# Interface requirements of a nanobody designed against a SpoVT-AbrB domain-containing protein

The target was a SpoVT-AbrB domain-containing protein, or possibly one domain of it, with the sequence: MQKLKEHVGVNGLCIPTQIMEEYGIKEGSSVTVELDRGCIKIFPKEVTPDEIENNALGYLLENVGDAVVIEKPEFCKDKWNVPVLYAEKEVGRLVFSKSGGLISDESSAPREIIERINED

The starting binder was a nanobody (VHH) with the sequence: EVQLVESGGGQVETGGSLRLSCQASGSISDIRVMAWFRQRPGKEREFVATIAISDGSTTYGSSVKGRFTISRDNAKSTVYLQMNSLKPEDTAVYYCYALQGNDKSWGQGTQVTVSS

A model of the two together, with the target as the first chain:
């Protein structure tokens, strides 16, 4: 269990961005705040598989084109994995955080996917 | 098989508005996503907007964000594209797209012409 010491100011409590990013909470994203007796719990916004699916399809349609489709998102180890298919074969994967943001350096790049589509 | 029929295209002056409709019919169960694409003269087809049918979440292409709004009426199996603040560069054939399972379907397209 990690503990952080912070002070409450006139504008409430500030949590360092570095800490928030470790939990998949990026600047501008939403959180769920749970108020319980004696504690305040902050969670990344819960994203549904459908939200991940739409984010993935939008990204692929914009950056790769309409030739690919996706399988259902799989949530594993606090991340969403979305297989990308062409002609029923996996040509890439997109990885999303718990809050639905694309994790570019763990995802297949659009160029990489396009190369696999054209591979013969 | 799903059939997609677009309507609402036409000619409008710069700064004007148009609302496109796309009605899905046939075997419409399991539609995951509906979207709009467009093909401008001499250009490749480009992404405009998408909407997830189950939860209504939306994504927009950067050139239309803030001006266009995609919405749905699940009871009528219809998706709309409200286009505001239209510019001549929005002149294109607009295509409806649906993904049902892994099956892709396209409409025939509707022409939108924005005059100066």
């Amino acid at each position: 269990m990690q503990k952080l010491k912070e002070h409450v100011g006139v504008n409430g409590l500030c949590i360092p961005t570095q800490i928030m990013e470790e939990y998949g909470i990026k600047e501008g994203s939403s959180v769920t705040v749970e108020l319980d007796r004696g504690c305040i719990k902050i969670f990344p916004k819960e994203v549904t598989p459908d939200e991940i699916e739409n984010n993935a399809l939008g990204y692929l349609l914009e950056n790769v084109g309409d030739a690919v489709v996706i399988e259902k998102p799989e949530f594993c180890k606090d991340k969403w994995n979305v297989p990308v298919l062409y002609a029923e074969k996996e040509v890439g994967r997109l990885v999303f955080s718990k809050s639905g943001g694309l994790i570019s350096d763990e995802s297949s790049a659009p160029r990489e996917i396009i190369e696999r589509i054209n591979e013969d | 098989e799903v059939q997609l029929v677009e309507s609402g295209g036409g000619q409008v002056e710069t700064g004007g508005s148009l609302r496109l409709s796309c009605q899905a019919s046939g075997s419409i169960s399991d539609i995951r996503v509906m979207a709009w694409f467009r093909q401008r003269p001499g250009k490749e087809r480009e992404f405009v907007a998408t909407i997830a049918i189950s939860d209504g979440s939306t994504t927009y292409g950067s050139s239309v964000k803030g001006r266009f709004t995609i919405s749905r009426d699940n009871a009528k199996s219809t998706v709309y594209l409200q286009m505001n603040s239209l510019k001549p560069e929005d002149t294109a054939v607009y295509y409806c797209y649906a993904l049902q399972g892994n099956d892709k379907s396209w409409g025939q397209g509707t022409q939108v012409t924005v005059s100066s």

The site comprised a largely helical stretch of the target, from D50 to N63, and the following loop, from D66 to K72. The helix presented an acidic cluster (D50, E51 and E53), then N54, then a hydrophobic surface (L57, G58, Y59 and L61) bordered by E62. Residues are numbered sequentially along each chain, not by an antibody scheme.

In the starting design, CDR1 touched target E53 and L57, CDR2 lay beside D50, E51 and N54, and CDR3 reached L57 and the loop. Binder framework residues F37 and F47 covered target L61, while binder W106 rested on target D66. Each step mutated the parent, meaning the best design so far, and was compared with it. All structures and binding effects described here were predicted by computation; none was measured experimentally.

## 1. R32L

The CDR1 mutation R32L was predicted to impair binding. The arginine had formed a salt bridge with target E53, which leucine cannot make. Losing this charge pair was a plausible cause, although the variant could not be placed reliably.

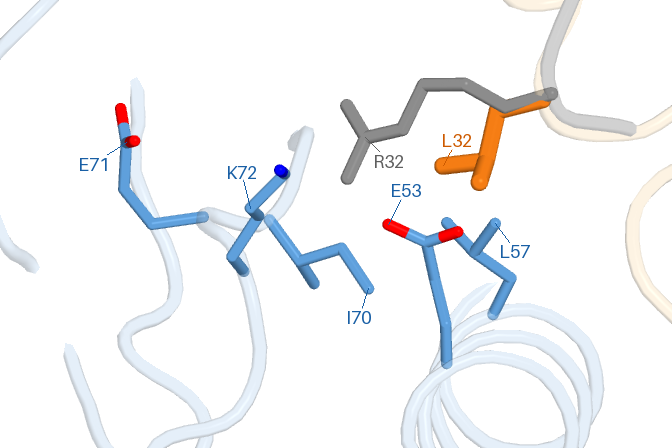
R32L overlaid on the parent's pose, with the old side chain in gray, the new one in orange and target E53, L57 and I70 to K72 in blue. Here and below, any dashes link polar atoms that lie close in one sampled model; the text counts only contacts that most of the models share.

## 2. S54E

Predicted binding was unchanged by S54E in CDR2. Serine had hydrogen-bonded to target D50, whereas glutamate only grazed it. A new hydrogen bond between binder S62 and target E62 may have offset the loss. The parent was retained.

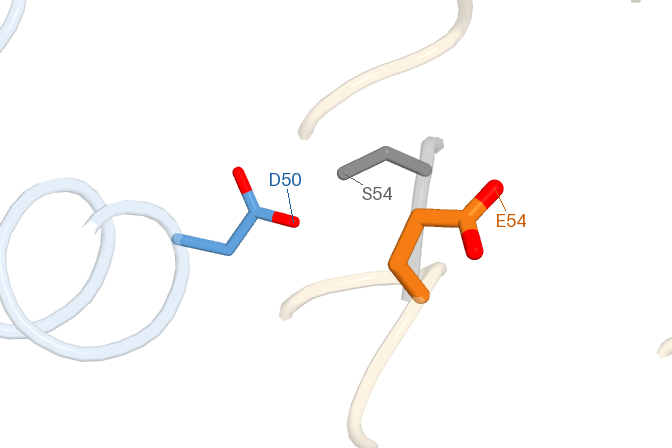
S54E beside target D50.

## 3. N102D

In CDR3, N102D was predicted to be tolerated, but was not adopted. Asparagine had rested against target V69, while aspartate found no stable partner, suggesting that this contact contributed little.

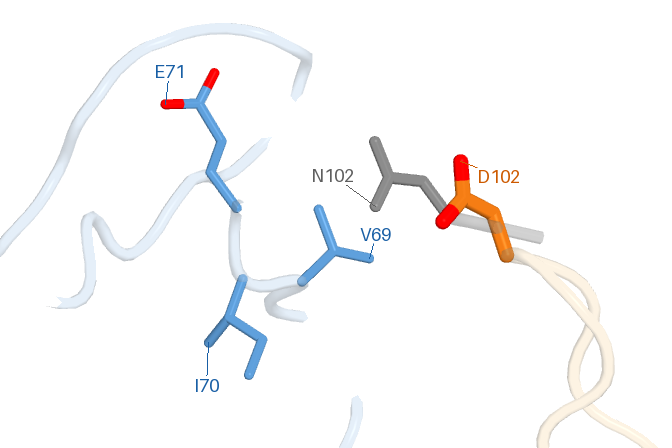
N102D with target V69, I70 and E71.

## 4. N102S

N102S scored level with the parent, which was again retained. The modelled pose was too uncertain to show whether serine preserved the contact with target V69.

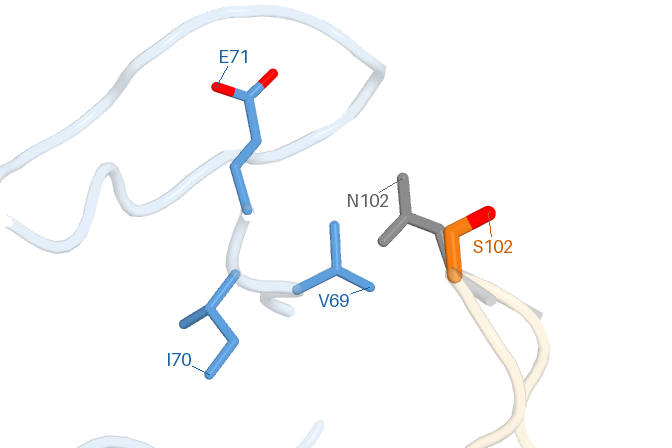
N102S near target V69, I70 and E71.

## 5. I51F

The CDR2 mutation I51F left predicted binding unchanged and was not kept. Isoleucine had only brushed target N54, and phenylalanine made no persistent contact. Binder T50, S54 and K104 gained contacts with target L61, N54 and A67, respectively, without net benefit.

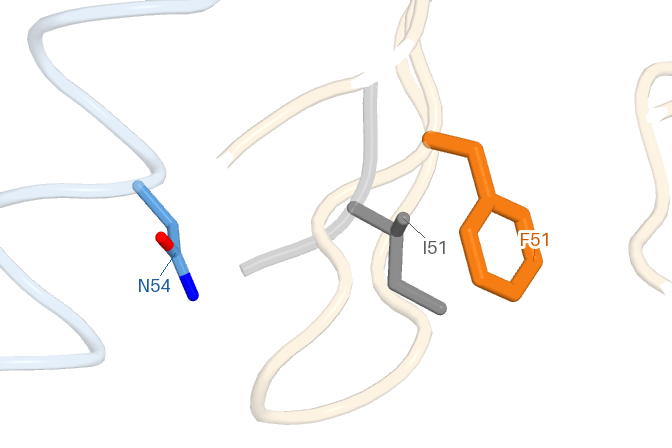
I51F and target N54.

## 6. S54F and L99E

Combining S54F with L99E produced a predicted loss. In the parent, binder S54 had hydrogen-bonded to target D50 and binder L99 had packed against target L57; the variant had no reliable pose. Removing the hydroxyl or placing a charge against a hydrophobic surface could each have been responsible.

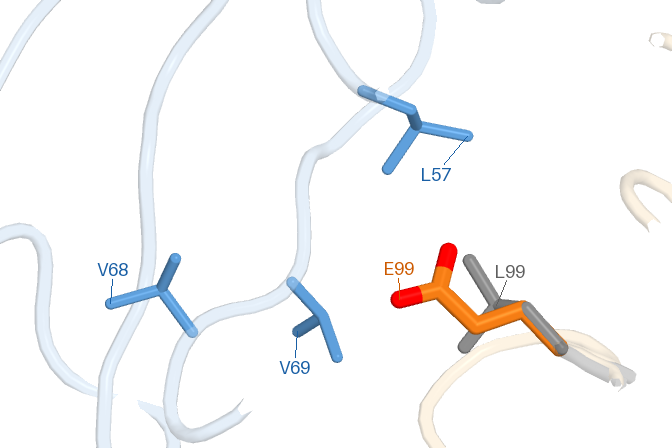
L99E superimposed on the parent's pose, with target L57, V68 and V69.

## 7. I51V and T59Y

Together, I51V and T59Y gave a large predicted gain, and both were carried forward. Valine, like isoleucine, scarcely reached target N54. Binder T59 had only skimmed the helix, but tyrosine lay against target G58, Y59 and E62 and hydrogen-bonded to E62. Because glycine leaves a helix surface open, target G58 probably offered room for the ring. Binder A52 also gained a backbone hydrogen bond to target N54, and binder S57 packed against the same residue. This step alone did not separate the two mutations.

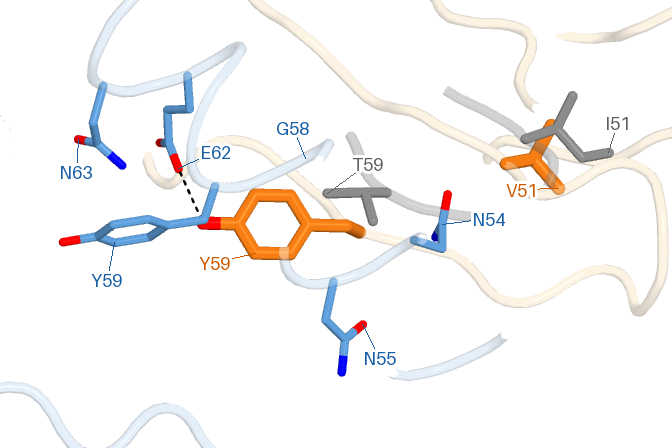
T59Y and I51V, with target residues including N54, G58, Y59 and E62.

## 8. A52Y

A52Y scored far below the new parent. Alanine had fitted against target N54 while hydrogen-bonding to it through the backbone. The variant could not be positioned with confidence, but an aromatic ring probably exceeded the available space.

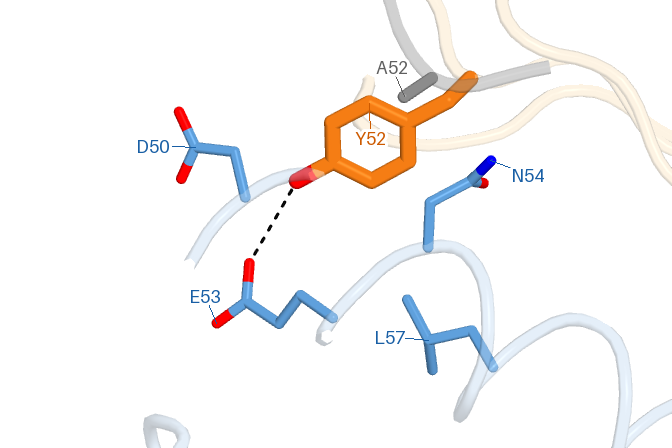
A52Y with target D50, E53, N54 and L57.

## 9. A52L

Predicted binding was sharply reduced by A52L. Leucine touched target D50, E51 and N54, but the backbone hydrogen bond to N54 disappeared, as did the bond from binder S54 to target D50. Although binder T50 gained a bond to target N54, the added bulk appeared to disturb the close fit of CDR2.

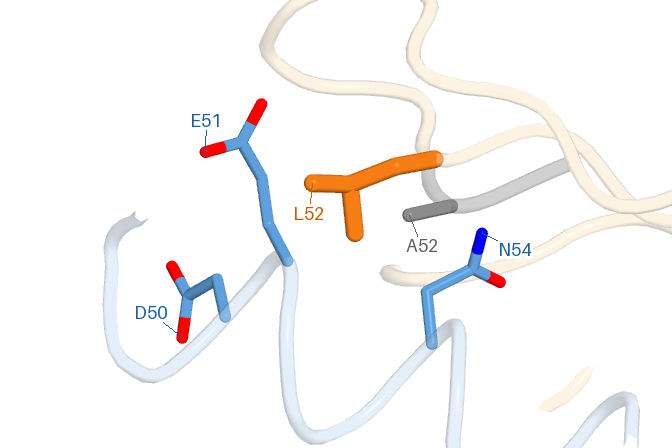
A52L with target D50, E51 and N54.

## 10. S57D

S57D was predicted to be damaging. Serine had packed against target E51 and N54. Aspartate kept the backbone hydrogen bond to N54 but brought a negative charge close to E51. Repulsion may explain why binder A52 and S54 also lost their hydrogen bonds to the helix.

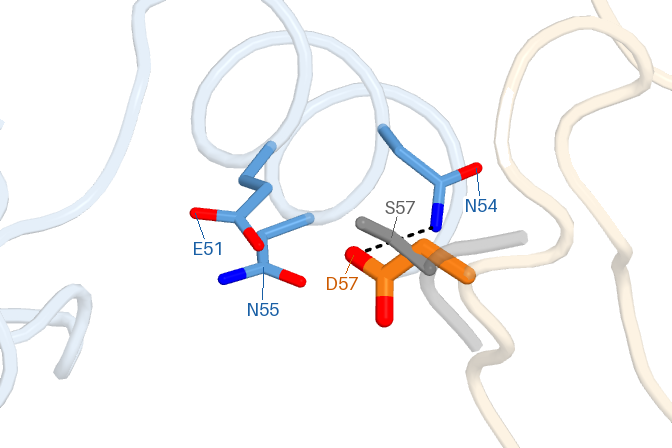
S57D beside target E51, N54 and N55.

## 11. K104R

The CDR3 mutation K104R improved predicted binding and entered the parent. Arginine preserved lysine's hydrogen bond to the backbone of target D66, while its packing shifted from D66 to A67 and V69. Its broad guanidinium group may have suited the loop better while retaining the positive charge. Elsewhere, binder R32 gained packing against target E53 and a hydrogen bond to the target I70 backbone, and binder F37 reached target D66.

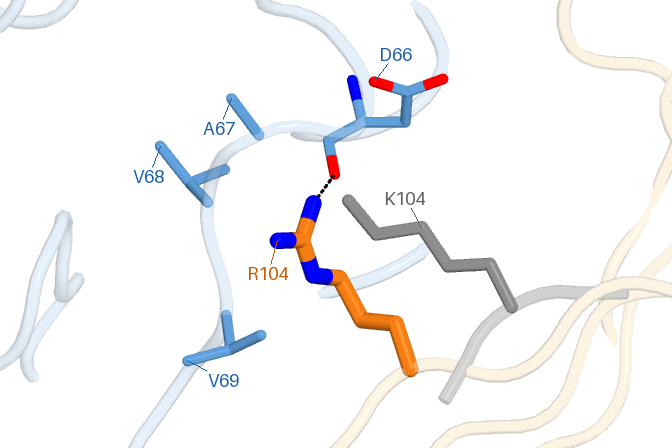
K104R along target D66, A67, V68 and V69.

## 12. V51I

The reversion V51I made no appreciable difference to predicted binding, so valine stayed. In this parent, valine made a backbone hydrogen bond to target N54, which became a marginal contact with isoleucine. The neutral result pointed to T59Y as the main source of the gain in step 7.

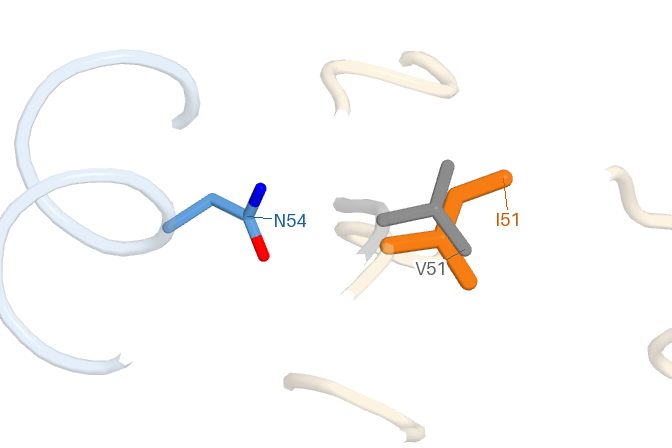
V51I next to target N54.

## 13. S57Q

A large predicted loss followed S57Q. Glutamine hydrogen-bonded to target N55 but gave up serine's packing against target E51 and its backbone bond to target N54. Binder R32 and F37 also lost contacts, suggesting that the longer side chain shifted the wider interface.

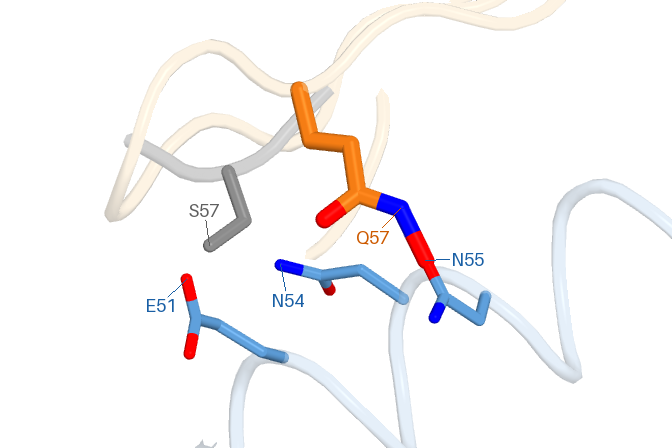
S57Q with target E51, N54 and N55.

## 14. V51Y

V51Y was predicted to impair binding severely. The backbone bond to target N54 vanished, and tyrosine made no lasting contact. Binder R104 gained loop contacts, but binder R32 and F37 lost those acquired in step 11. Size alone was an insufficient explanation, since phenylalanine had been tolerated here; the hydroxyl or the changed parent may have mattered.

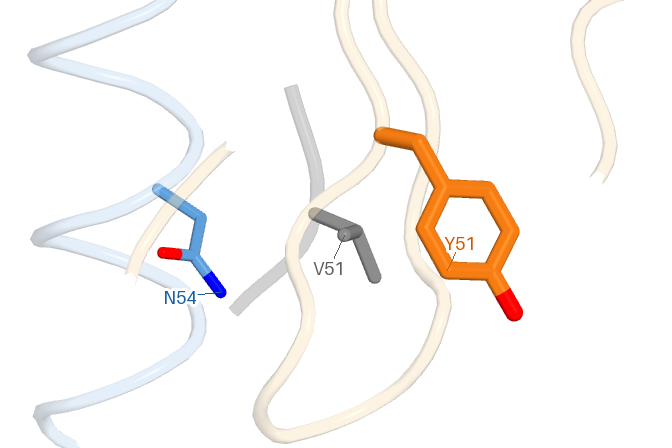
V51Y and target N54.

## 15. T50H and V51N

The pair T50H and V51N scored far below the parent. Both original residues had hydrogen-bonded to target N54; histidine instead leaned on target L57, and asparagine had no steady partner. New bonds to target N54 from binder S54 and D55 evidently did not compensate. Neither mutation could be blamed individually.

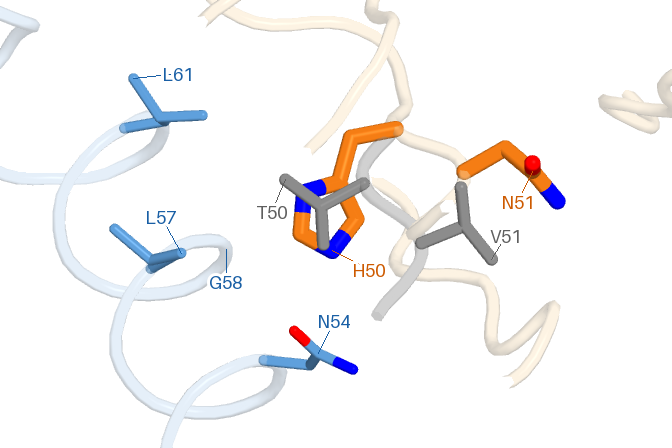
T50H and V51N with target N54, L57, G58 and L61.

## 16. T50S and N102T

Predicted binding was reduced by T50S with N102T. Threonine at binder position 102 maintained the packing against target V69. Serine at position 50 still bonded to target N54 and added a backbone bond, but binder V51 and A52 lost theirs. This rearrangement may have been costly, although the mutations were not tested separately.

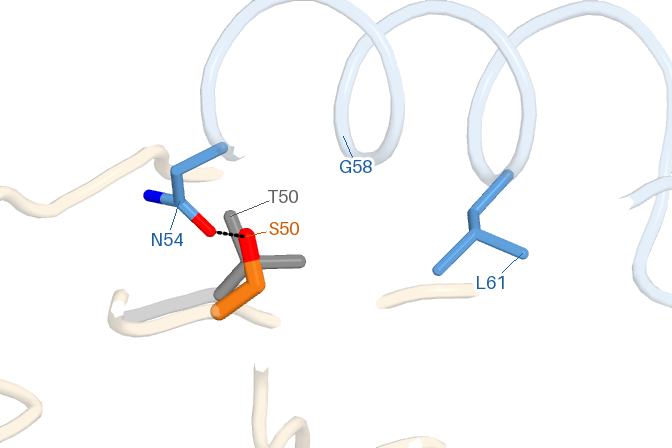
T50S near target N54, G58 and L61.

## 17. Y97F

Y97F, in CDR3, was predicted to be highly damaging. The ring still contacted target L61 and now reached D66 as well, while binder R32, V33 and F37 lost contacts and binder S57 and R104 gained others. The tyrosine hydroxyl had shown no bond to the target, so the local contacts did not explain the loss.

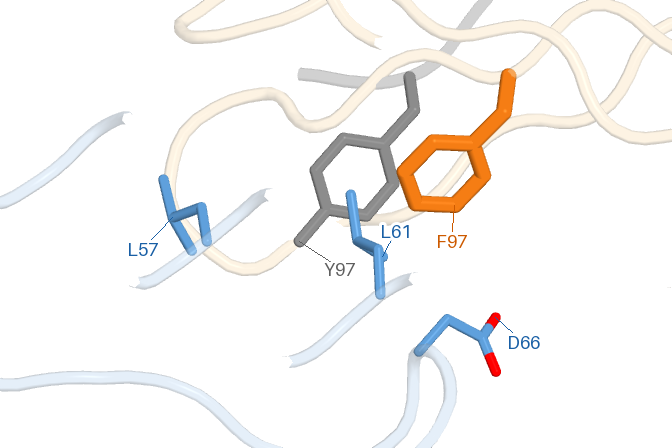
Y97F with target L57, L61 and D66.

## 18. A52G

A52G scored above the parent and was carried forward. Glycine gave up alanine's packing against target N54 but kept the backbone hydrogen bond. Binder D55 exchanged a bond to target T48 for one to the target E51 backbone, and binder V51 lost its bond to target N54. Given the results with leucine and tyrosine, removing the side chain probably let CDR2 settle more comfortably against the helix.

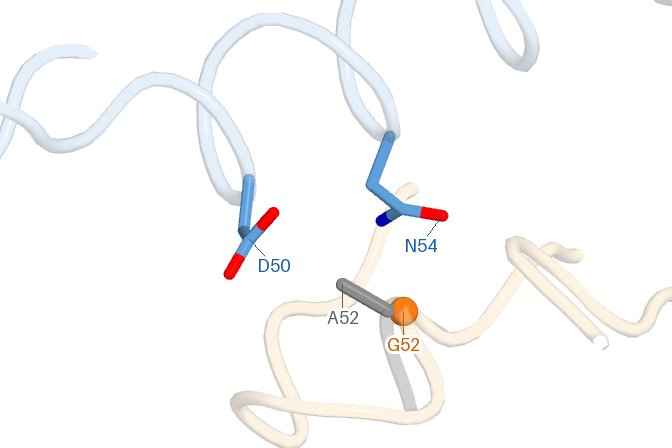
A52G beside target D50 and N54.

## 19. V51I and Y59F

V51I with Y59F caused a large predicted loss. Binder position 51 remained at the margin of target N54. Phenylalanine preserved the packing against target G58, Y59 and E62 but could not hydrogen-bond to E62, and binder R32 lost its bond to target I70. Since V51I had been neutral in step 12, albeit in an earlier parent, the missing hydroxyl was the likelier cause.

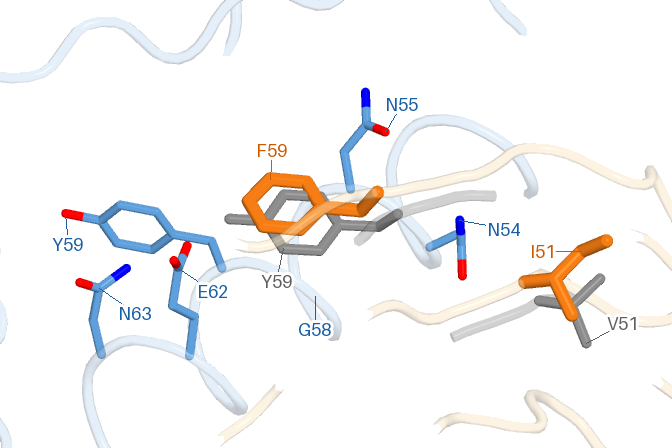
Y59F and V51I, with target residues including N54, G58, Y59 and E62.

## The final design and the preferences of the site

The best design was that of step 18, carrying I51V, A52G, T59Y and K104R. It scored far above the starting nanobody, and its interface was predicted with confidence.

Its sequence was: EVQLVESGGGQVETGGSLRLSCQASGSISDIRVMAWFRQRPGKEREFVATVGISDGSTYYGSSVKGRFTISRDNAKSTVYLQMNSLKPEDTAVYYCYALQGNDRSWGQGTQVTVSS

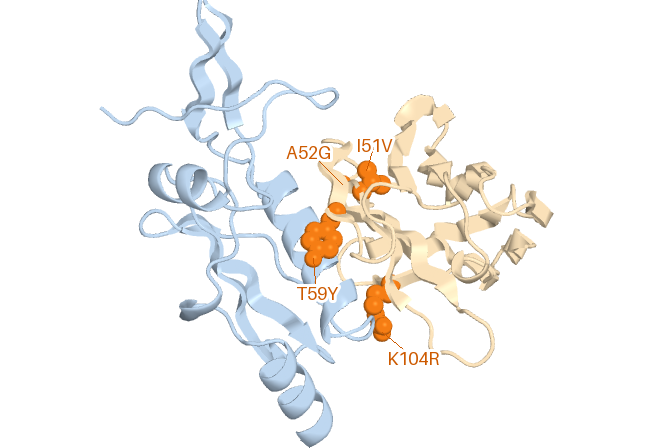
The final complex, with the target in pale blue, the binder in pale orange and side chains that differ from the start as orange spheres.

The predictions favored a compact CDR2 around target N54, with hydrogen bonds from binder T50 and the backbones of G52 and S57. At binder position 59 they favored tyrosine, whose ring covered target G58 and whose hydroxyl reached target E62. Binder V33, F37, F47, Y97 and L99 supplied hydrophobic cover for target L57 and L61. Arginine was preferred at binder position 32, opposite target E53, and at 104, along the target loop from D66 to V69.

Binder position 102 tolerated aspartate or serine, 54 tolerated glutamate, and 51 accepted valine or isoleucine. The predictions argued against bulk at 52, a longer or acidic side chain at 57, tyrosine at 51 and loss of the charge at 32. They also disfavored phenylalanine in place of tyrosine at 97 and probably at 59, even though the ring's packing survived.